Designing a minibinder against Arthrobacter acylphosphatase

The binder covered a patch of Arthrobacter acylphosphatase built mainly from two loops and a helix. One loop, rich in glycine, offered exposed backbone and led into the helix, which displayed a tyrosine, a methionine and several arginines. The other loop presented prolines and a serine.

Target sequence: MNSPQSPSGSARDQIRVTARVSGLVQGVGFRYRVMRQALKLGLTGTVINQADGSVAITAEGLPSALDGLMEWVRSPSAPGAVENVEERHSPATGEFNGFDAG

Starting binder, 78 residues: MKENFSKAERAFRRELLRFLRRLAREAGEEAELFDEEDADKNLFLSESIAKRLGNERALRELERILEEYERDLEEEKQ

Predicted structure:
Amino acid sequence: MNSPQSPSGSARDQIRVTARVSGLVQGVGFRYRVMRQALKLGLTGTVINQADGSVAITAEGLPSALDGLMEWVRSPSAPGAVENVEERHSPATGEFNGFDAG
Amino acid sequence: MKENFSKAERAFRRELLRFLRRLAREAGEEAELFDEEDADKNLFLSESIAKRLGNERALRELERILEEYERDLEEEKQ
Repeated sequence: MNSPQSPSGSARDQIRVTARVSGLVQGVGFRYRVMRQALKLGLTGTVINQADGSVAITAEGLPSALDGLMEWVRSPSAPGAVENVEERHSPATGEFNGFDAG
Repeated sequence: MKENFSKAERAFRRELLRFLRRLAREAGEEAELFDEEDADKNLFLSESIAKRLGNERALRELERILEEYERDLEEEKQ
């Protein structure tokens, strides 16, 4: 079986990152900037405020793009004051068509 | 919970709110902003209005506001 003509990240190379971001992260522009970064990196998923004040990120795509997103989330460029990031990886499900905030 | 808004964050919030009010007037909408402390809502609303108007200059201005905020934050957090 010949490889496809494009190495542009087939579905089998994709993973899911599930992260919970705590700190001063709601109402500070964090969700908006995560969405913008994710779209720029070609990721799909969601970024959603949680009742406890944290923000939940579910993002799917290429491992390198997810690394870029999570590096930015932990950087001084991220809005607000990120205190902690819990991060888990799993296989991508392919269930998302874009990147939404909620 | 009371957070301490930095000088950079206060300037950003003020500039974003001023920008959003101008956009709402351009769109013929009431500039009724219920939560001046929720920058995410204001950013999402600003982008939504600018896109609805087809106003590419406004979208570029929003990007510049965000870039300036990012630079100010980096200076404060160093």

In the starting design, binder D40 hydrogen-bonded to the target backbone from G27 to Y32, while its helix 2 neighbors L43 and F44 lay against target Y32. The binder's helix 3 paired glutamates with target R33 and R36 and reached the target loop from P76 to G80.

All structures and outcomes here were computed, and none was confirmed by experiment. Each candidate was made from the best design so far, called the template, and compared with it.

Candidate 1. The replacement E74R changed a helix 3 glutamate that hydrogen-bonded to target S77. Its predicted effect on binding was favorable, and the candidate became the template. The arginine kept that bond and also lay against target P76 and S77, so its longer side chain probably covered the loop better.

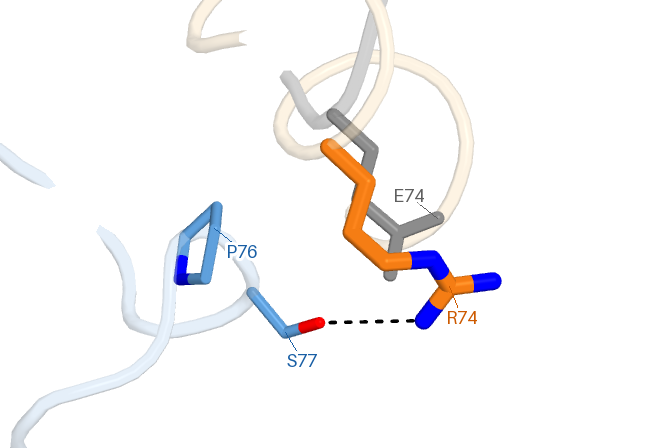
E74R beside target P76 and S77, with the old side chain in gray, the new one in orange and target residues in blue. Each close-up shows one of several predicted models, with close polar atoms joined by dashes; a bond that most other predictions lack is treated as absent in the text.

Candidate 2. E32S altered a binder loop residue that had no lasting contact with the target. With it, the binder was predicted to hold on about as tightly, and the template stayed. The serine made no stable contact either, which likely explained the indifference.

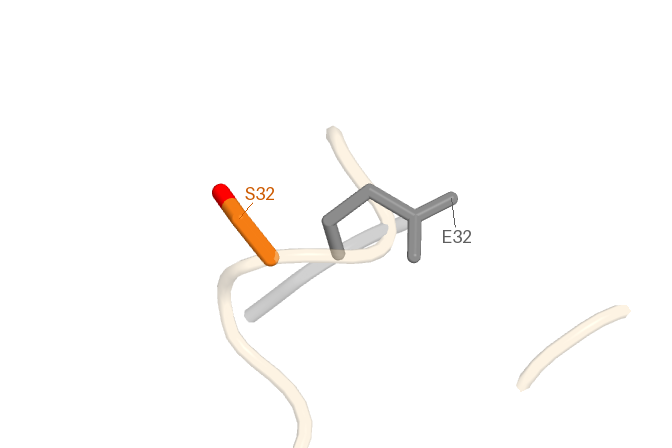
E32S, with no target residue near enough to draw.

Candidate 3. N4E put an acid in the binder's opening loop, where the asparagine had no consistent target partner. Computed binding was essentially unaltered, so the template stood. The glutamate only grazed target L24.

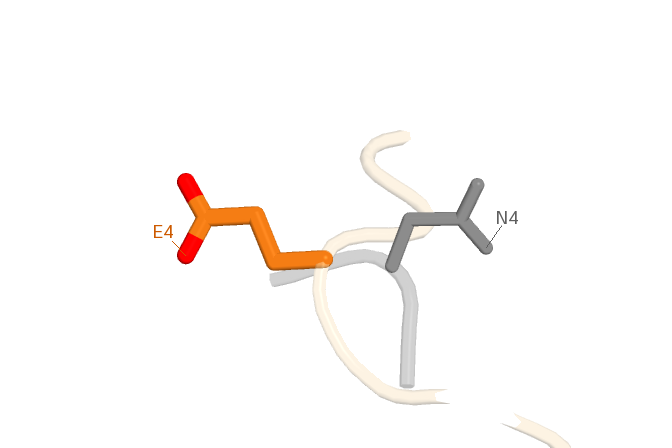
N4E, with no target residue close enough to show.

Candidate 4. L43Q and L66A replaced leucines in helices 2 and 3 that both rested on target Y32, with L66 also touching target R33. The prediction for binding was unfavorable, and the pair was dropped. Binder Q43 still met the tyrosine, but A66 reached only the arginine, and binder E47 lost its hydrogen bond to the tyrosine. Thinner hydrophobic cover may have outweighed the new contacts, from binder L62 to target Y32 and from binder E63 to target R33 and K40.

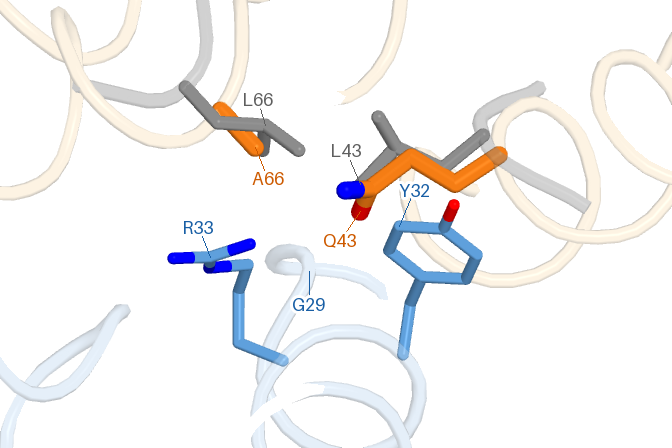
L43Q and L66A with target G29, Y32 and R33.

Candidate 5. R13K exchanged a helix 1 arginine that hydrogen-bonded to the backbone of target G27. The modelled binder held the target about as tightly, leaving the template unchanged. The lysine scarcely reached that glycine, but binder Y69 gained a hydrogen bond to the backbone of target V28, perhaps offsetting the loss.

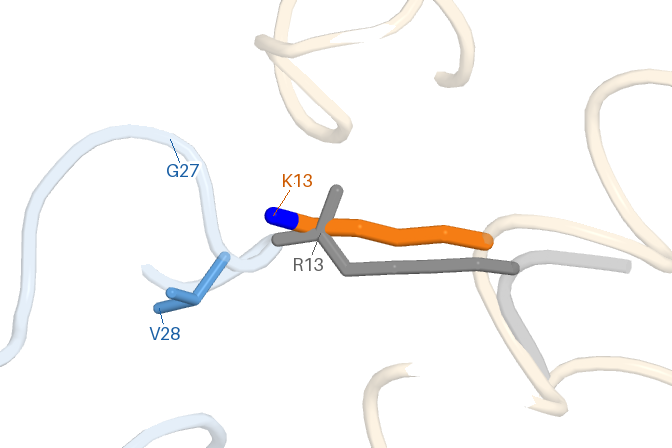
R13K near target G27 and V28.

Candidate 6. E9N shortened and neutralized a helix 1 side chain that brushed target V28. The computation gave much the same binding, and the replacement was not kept. The asparagine's contact was equally faint. Binder F5 newly met target L24 and V28, and binder Y69 bonded to that valine's backbone, without evident benefit.

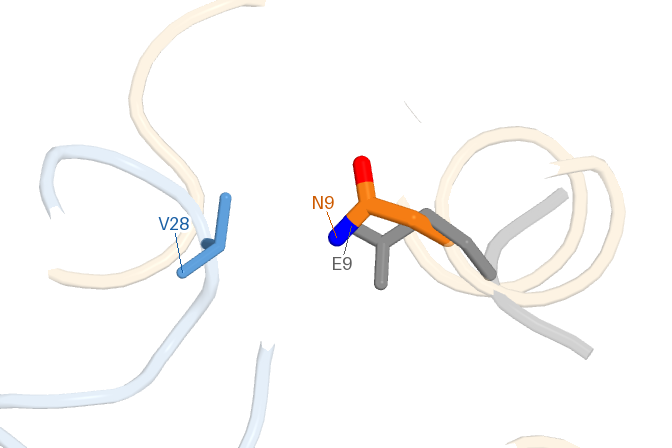
E9N next to target V28.

Candidate 7. E30S and F34I changed two binder loop residues, neither in regular contact with the target. Their predicted effect on binding was favorable, and both entered the template. Neither new residue engaged the target, although binder F5 settled against target L24. That contact had also appeared in candidate 6, so the contacts did not explain the gain.

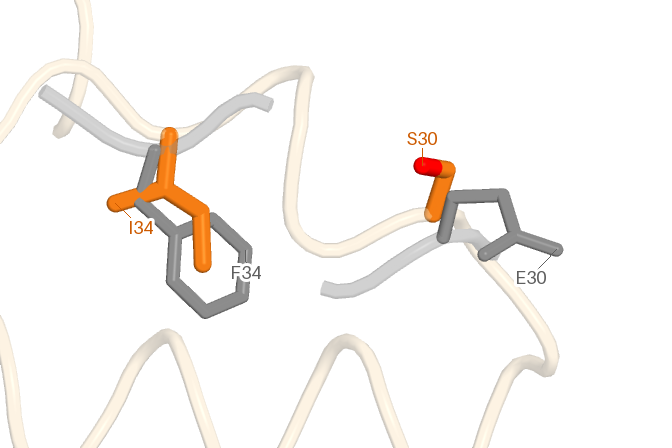
E30S and F34I, with no target residue within drawing range.

Candidate 8. D38H and E70Q removed two binder acids. D38, in a loop, skimmed target G27 and R31, while E70, in helix 3, formed a salt bridge with target R33 and a hydrogen bond with target S77. The binder was predicted to bind far less tightly, and both were discarded. No reliable bound arrangement emerged. Losing negative charge beside the target's arginines was a plausible cause, though the two effects could not be separated.

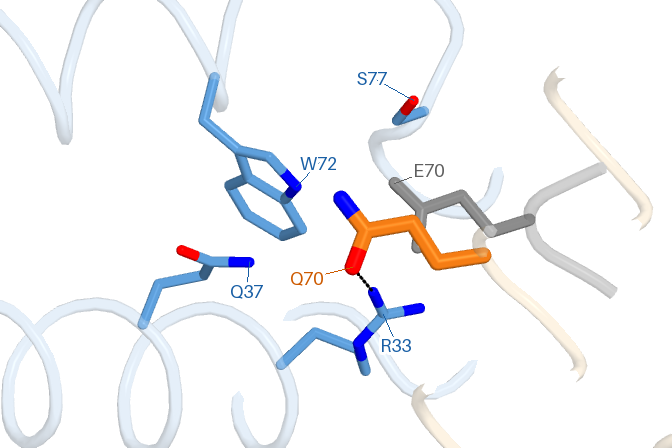
E70Q with target R33, Q37, W72 and S77.

Candidate 9. A39W and E63W introduced two tryptophans. A39, in helix 2, shared a backbone hydrogen bond with target G27 and touched target V28, while E63, in helix 3, formed a salt bridge with target R36. Computed binding was far weaker, so the template stayed. Binder W39 kept the alanine's contacts, but W63 merely leaned on the arginine. Binder F5 also left target L24, and binder Y69 lost its bond to target G80. Added bulk, the missing charge pair or both could have been responsible.

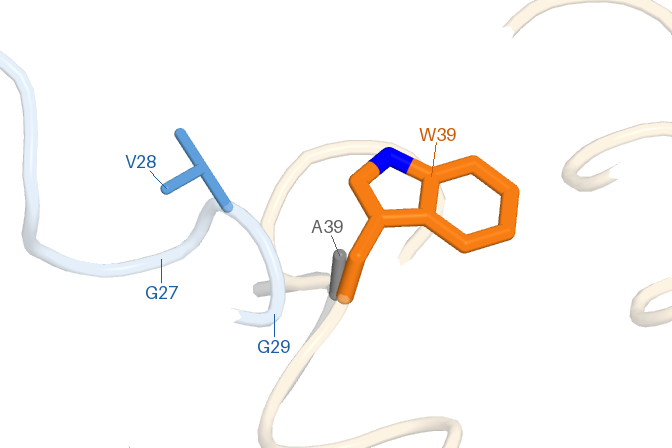
A39W beside target G27, V28 and G29.

Candidate 10. L43F changed the helix 2 leucine on target Y32, and K77Y changed a helix 3 lysine that hydrogen-bonded to the backbone of target P76, A78 and G80. The prediction was strongly unfavorable, and neither was retained. The binder could no longer be placed with confidence. A lysine's amino group can serve several backbone carbonyls in a way that tyrosine cannot, but either replacement might have done the damage.

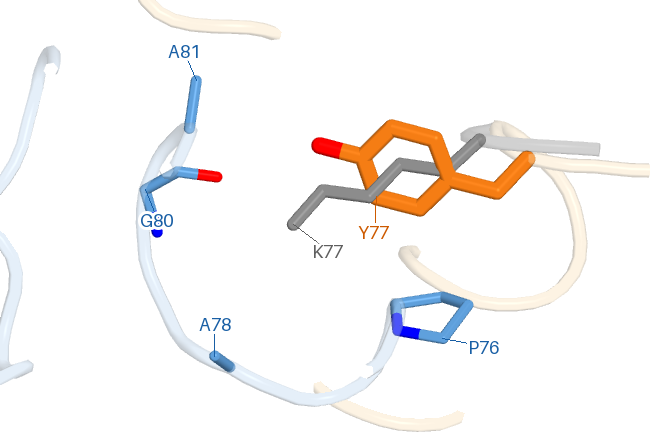
K77Y laid onto the template's pose, with target P76, A78, G80 and A81.

Candidate 11. F12Y added a hydroxyl to a helix 1 ring that lightly touched target V28. With it, the binder was expected to bind much less tightly, and the template kept phenylalanine. There was no trustworthy pose from which to read contacts. Possibly the ring occupied a snug, nonpolar space where a hydroxyl lacked room or a partner.

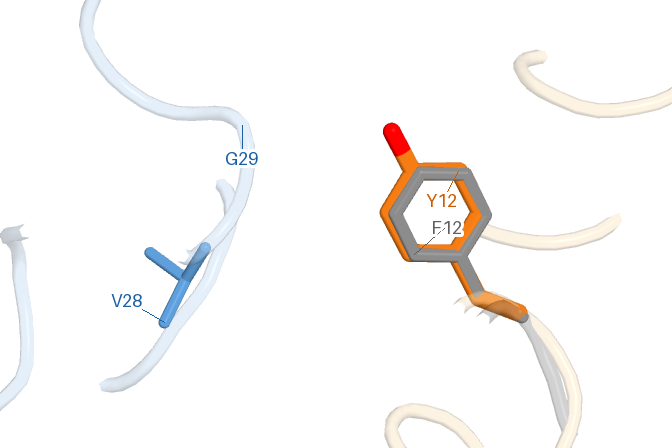
F12Y laid onto the template's pose, near target V28 and G29.

Candidate 12. N4E returned alongside E9T. In the template, the loop asparagine had no steady partner, and the helix 1 glutamate rested on target V28. Computed binding was tighter, and both were carried forward. Binder E4 grazed target L24 and binder T9 sat against the valine, while binder F5 left target L24 and binder E47 lost its bond to target Y32. Since N4E alone had been neutral, threonine's compact, partly nonpolar side chain may have suited the valine, although E9T was never tested alone.

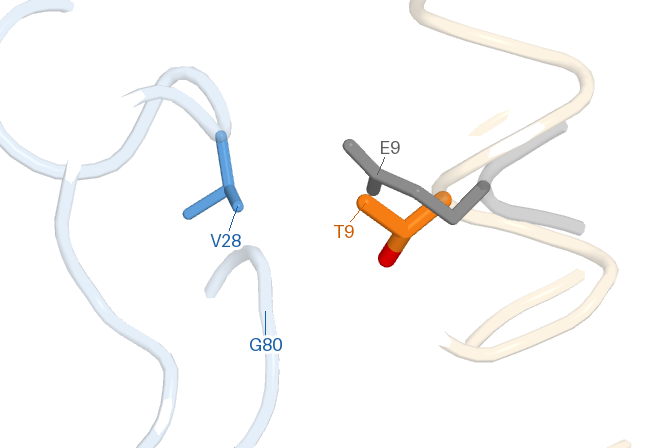
E9T with target V28 and G80.

Candidate 13. F5D put an acid in place of a binder loop phenylalanine that lay on target V28. The predicted effect on binding was neutral, and the template stood. The aspartate only brushed target L24 and V28, while binder E47 regained its bond to target Y32 and binder L66 touched that ring again. The phenylalanine's contact seemed dispensable, or was compensated.

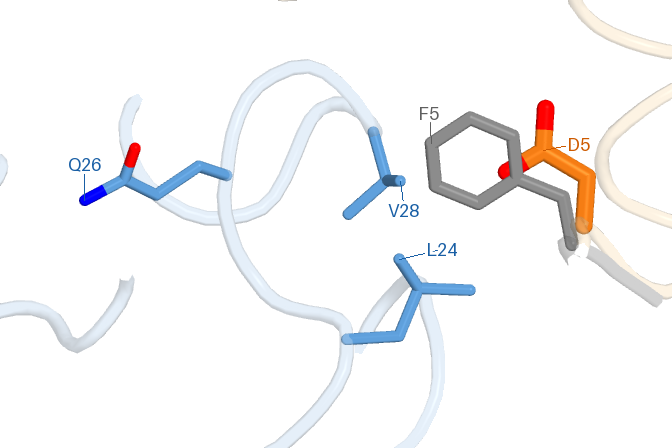
F5D near target L24, Q26 and V28.

Candidate 14. L43F, now alone, enlarged the helix 2 residue resting on target Y32. The modelled binder held on far less tightly, so leucine stayed. The phenylalanine still met the tyrosine, and contacts were even added, from binder E47 to target Y32 and from binder L66 to target Y32 and R33. These did not explain the loss, but a rigid ring may have fitted the space poorly. L43F could therefore have accounted for much of the decline in candidate 10.

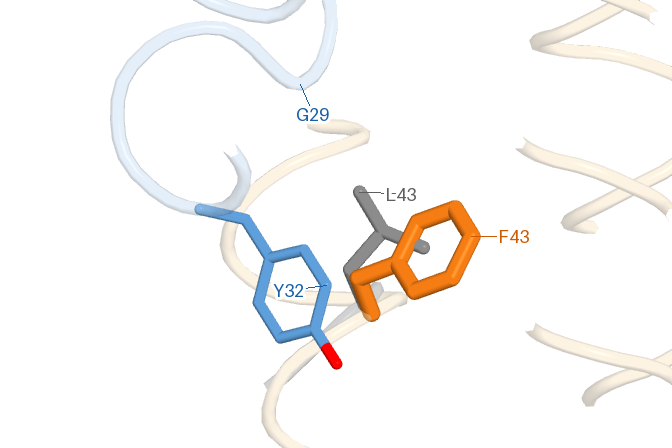
L43F beside target G29 and Y32.

Candidate 15. E3I changed a binder loop residue lying on target L24, and F44Y changed a helix 2 ring nestled against target Y32, M35 and A101. The computation gave much weaker binding, and the pair was dropped. Both new residues kept those contacts, and binder E47 bonded to target Y32, leaving no visible cause. Burying a hydroxyl in a nonpolar patch might have been costly, but E3I could not be excluded.

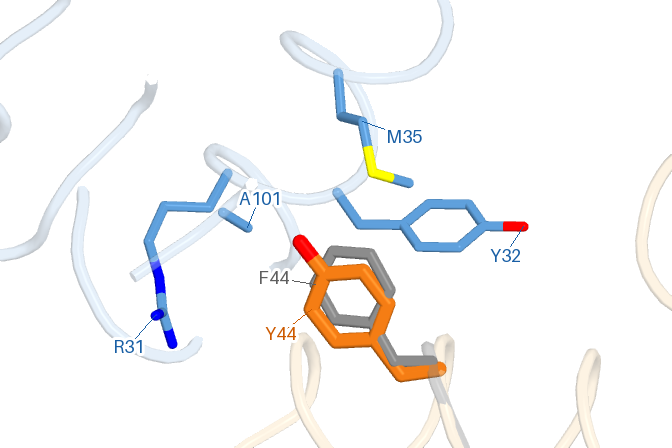
F44Y among target R31, Y32, M35 and A101.

Candidate 16. A39Y replaced the helix 2 alanine against target G27 and V28, and L73Y replaced a helix 3 leucine on target P79. The predicted effect was strongly unfavorable, and the template was retained. Binder Y73 bonded to the backbone of target G80 and A81, but binder Y39 lost the alanine's backbone bond and packing. Among other shifts, binder D40 gained a salt bridge with target R31, while both it and binder Y69 lost bonds to target V28. Bulk at position 39 may have pried the binder off this loop, though neither replacement was isolated.

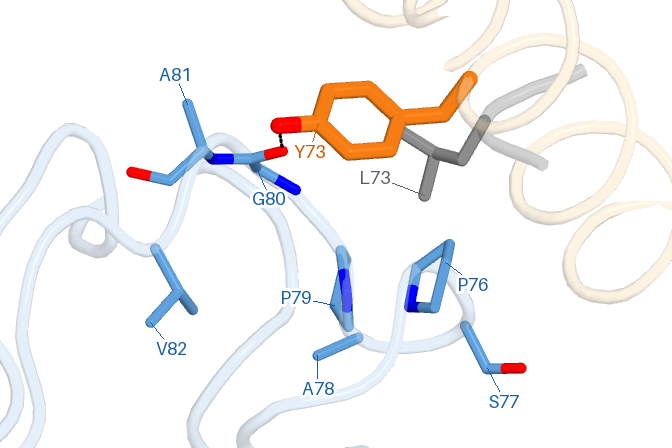
L73Y along the target stretch from P76 to V82.

The best design was candidate 12, which carried N4E, E9T, E30S, F34I and E74R. It was predicted to bind far better than the start, with a confidently modelled interface.

Final sequence: MKEEFSKATRAFRRELLRFLRRLAREAGESAELIDEEDADKNLFLSESIAKRLGNERALRELERILEEYERDLREEKQ

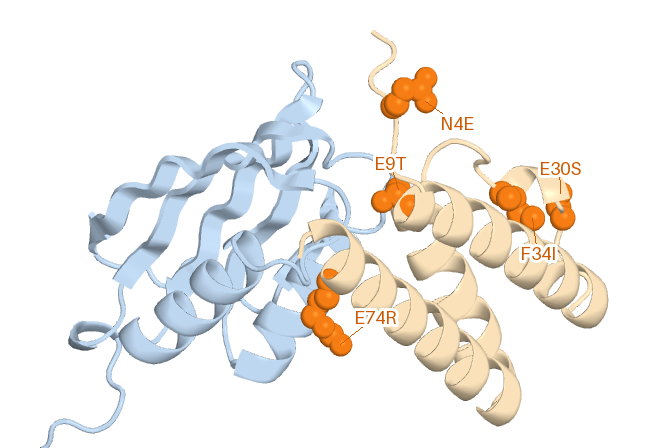
The final complex, with the target in pale blue, the binder in pale orange and side chains that differ from the start as orange spheres.

The predictions favored a binder that met this target's exposed backbone with polar groups and its helix with closely fitting nonpolar ones. Binder D40, never varied, bonded to the target backbone from V28 to Y32, and the small A39 beside it paired with target G27. Leucine at binder position 43 and phenylalanine at 44 covered target Y32, the latter also reaching target M35 and A101. Acids at binder positions 38 and 63 matched target R31 and R36. Binder Y69, E70, L73, R74 and K77 held the proline-bearing loop, where arginine at 74 was the only gain traced to a single replacement. Binder positions 4, 5, 9 and 13 tolerated change.

The clearest things to avoid were phenylalanine at binder position 43 and tyrosine at 12. Paired replacements also argued, less directly, against large aromatics at 39, tyrosine at 44, trading the leucines near target Y32 for smaller or polar residues, and removing acids that faced the target's arginines. Overall, the predictions favored keeping the shape and charge of the central contacts while adjusting the edges and loops.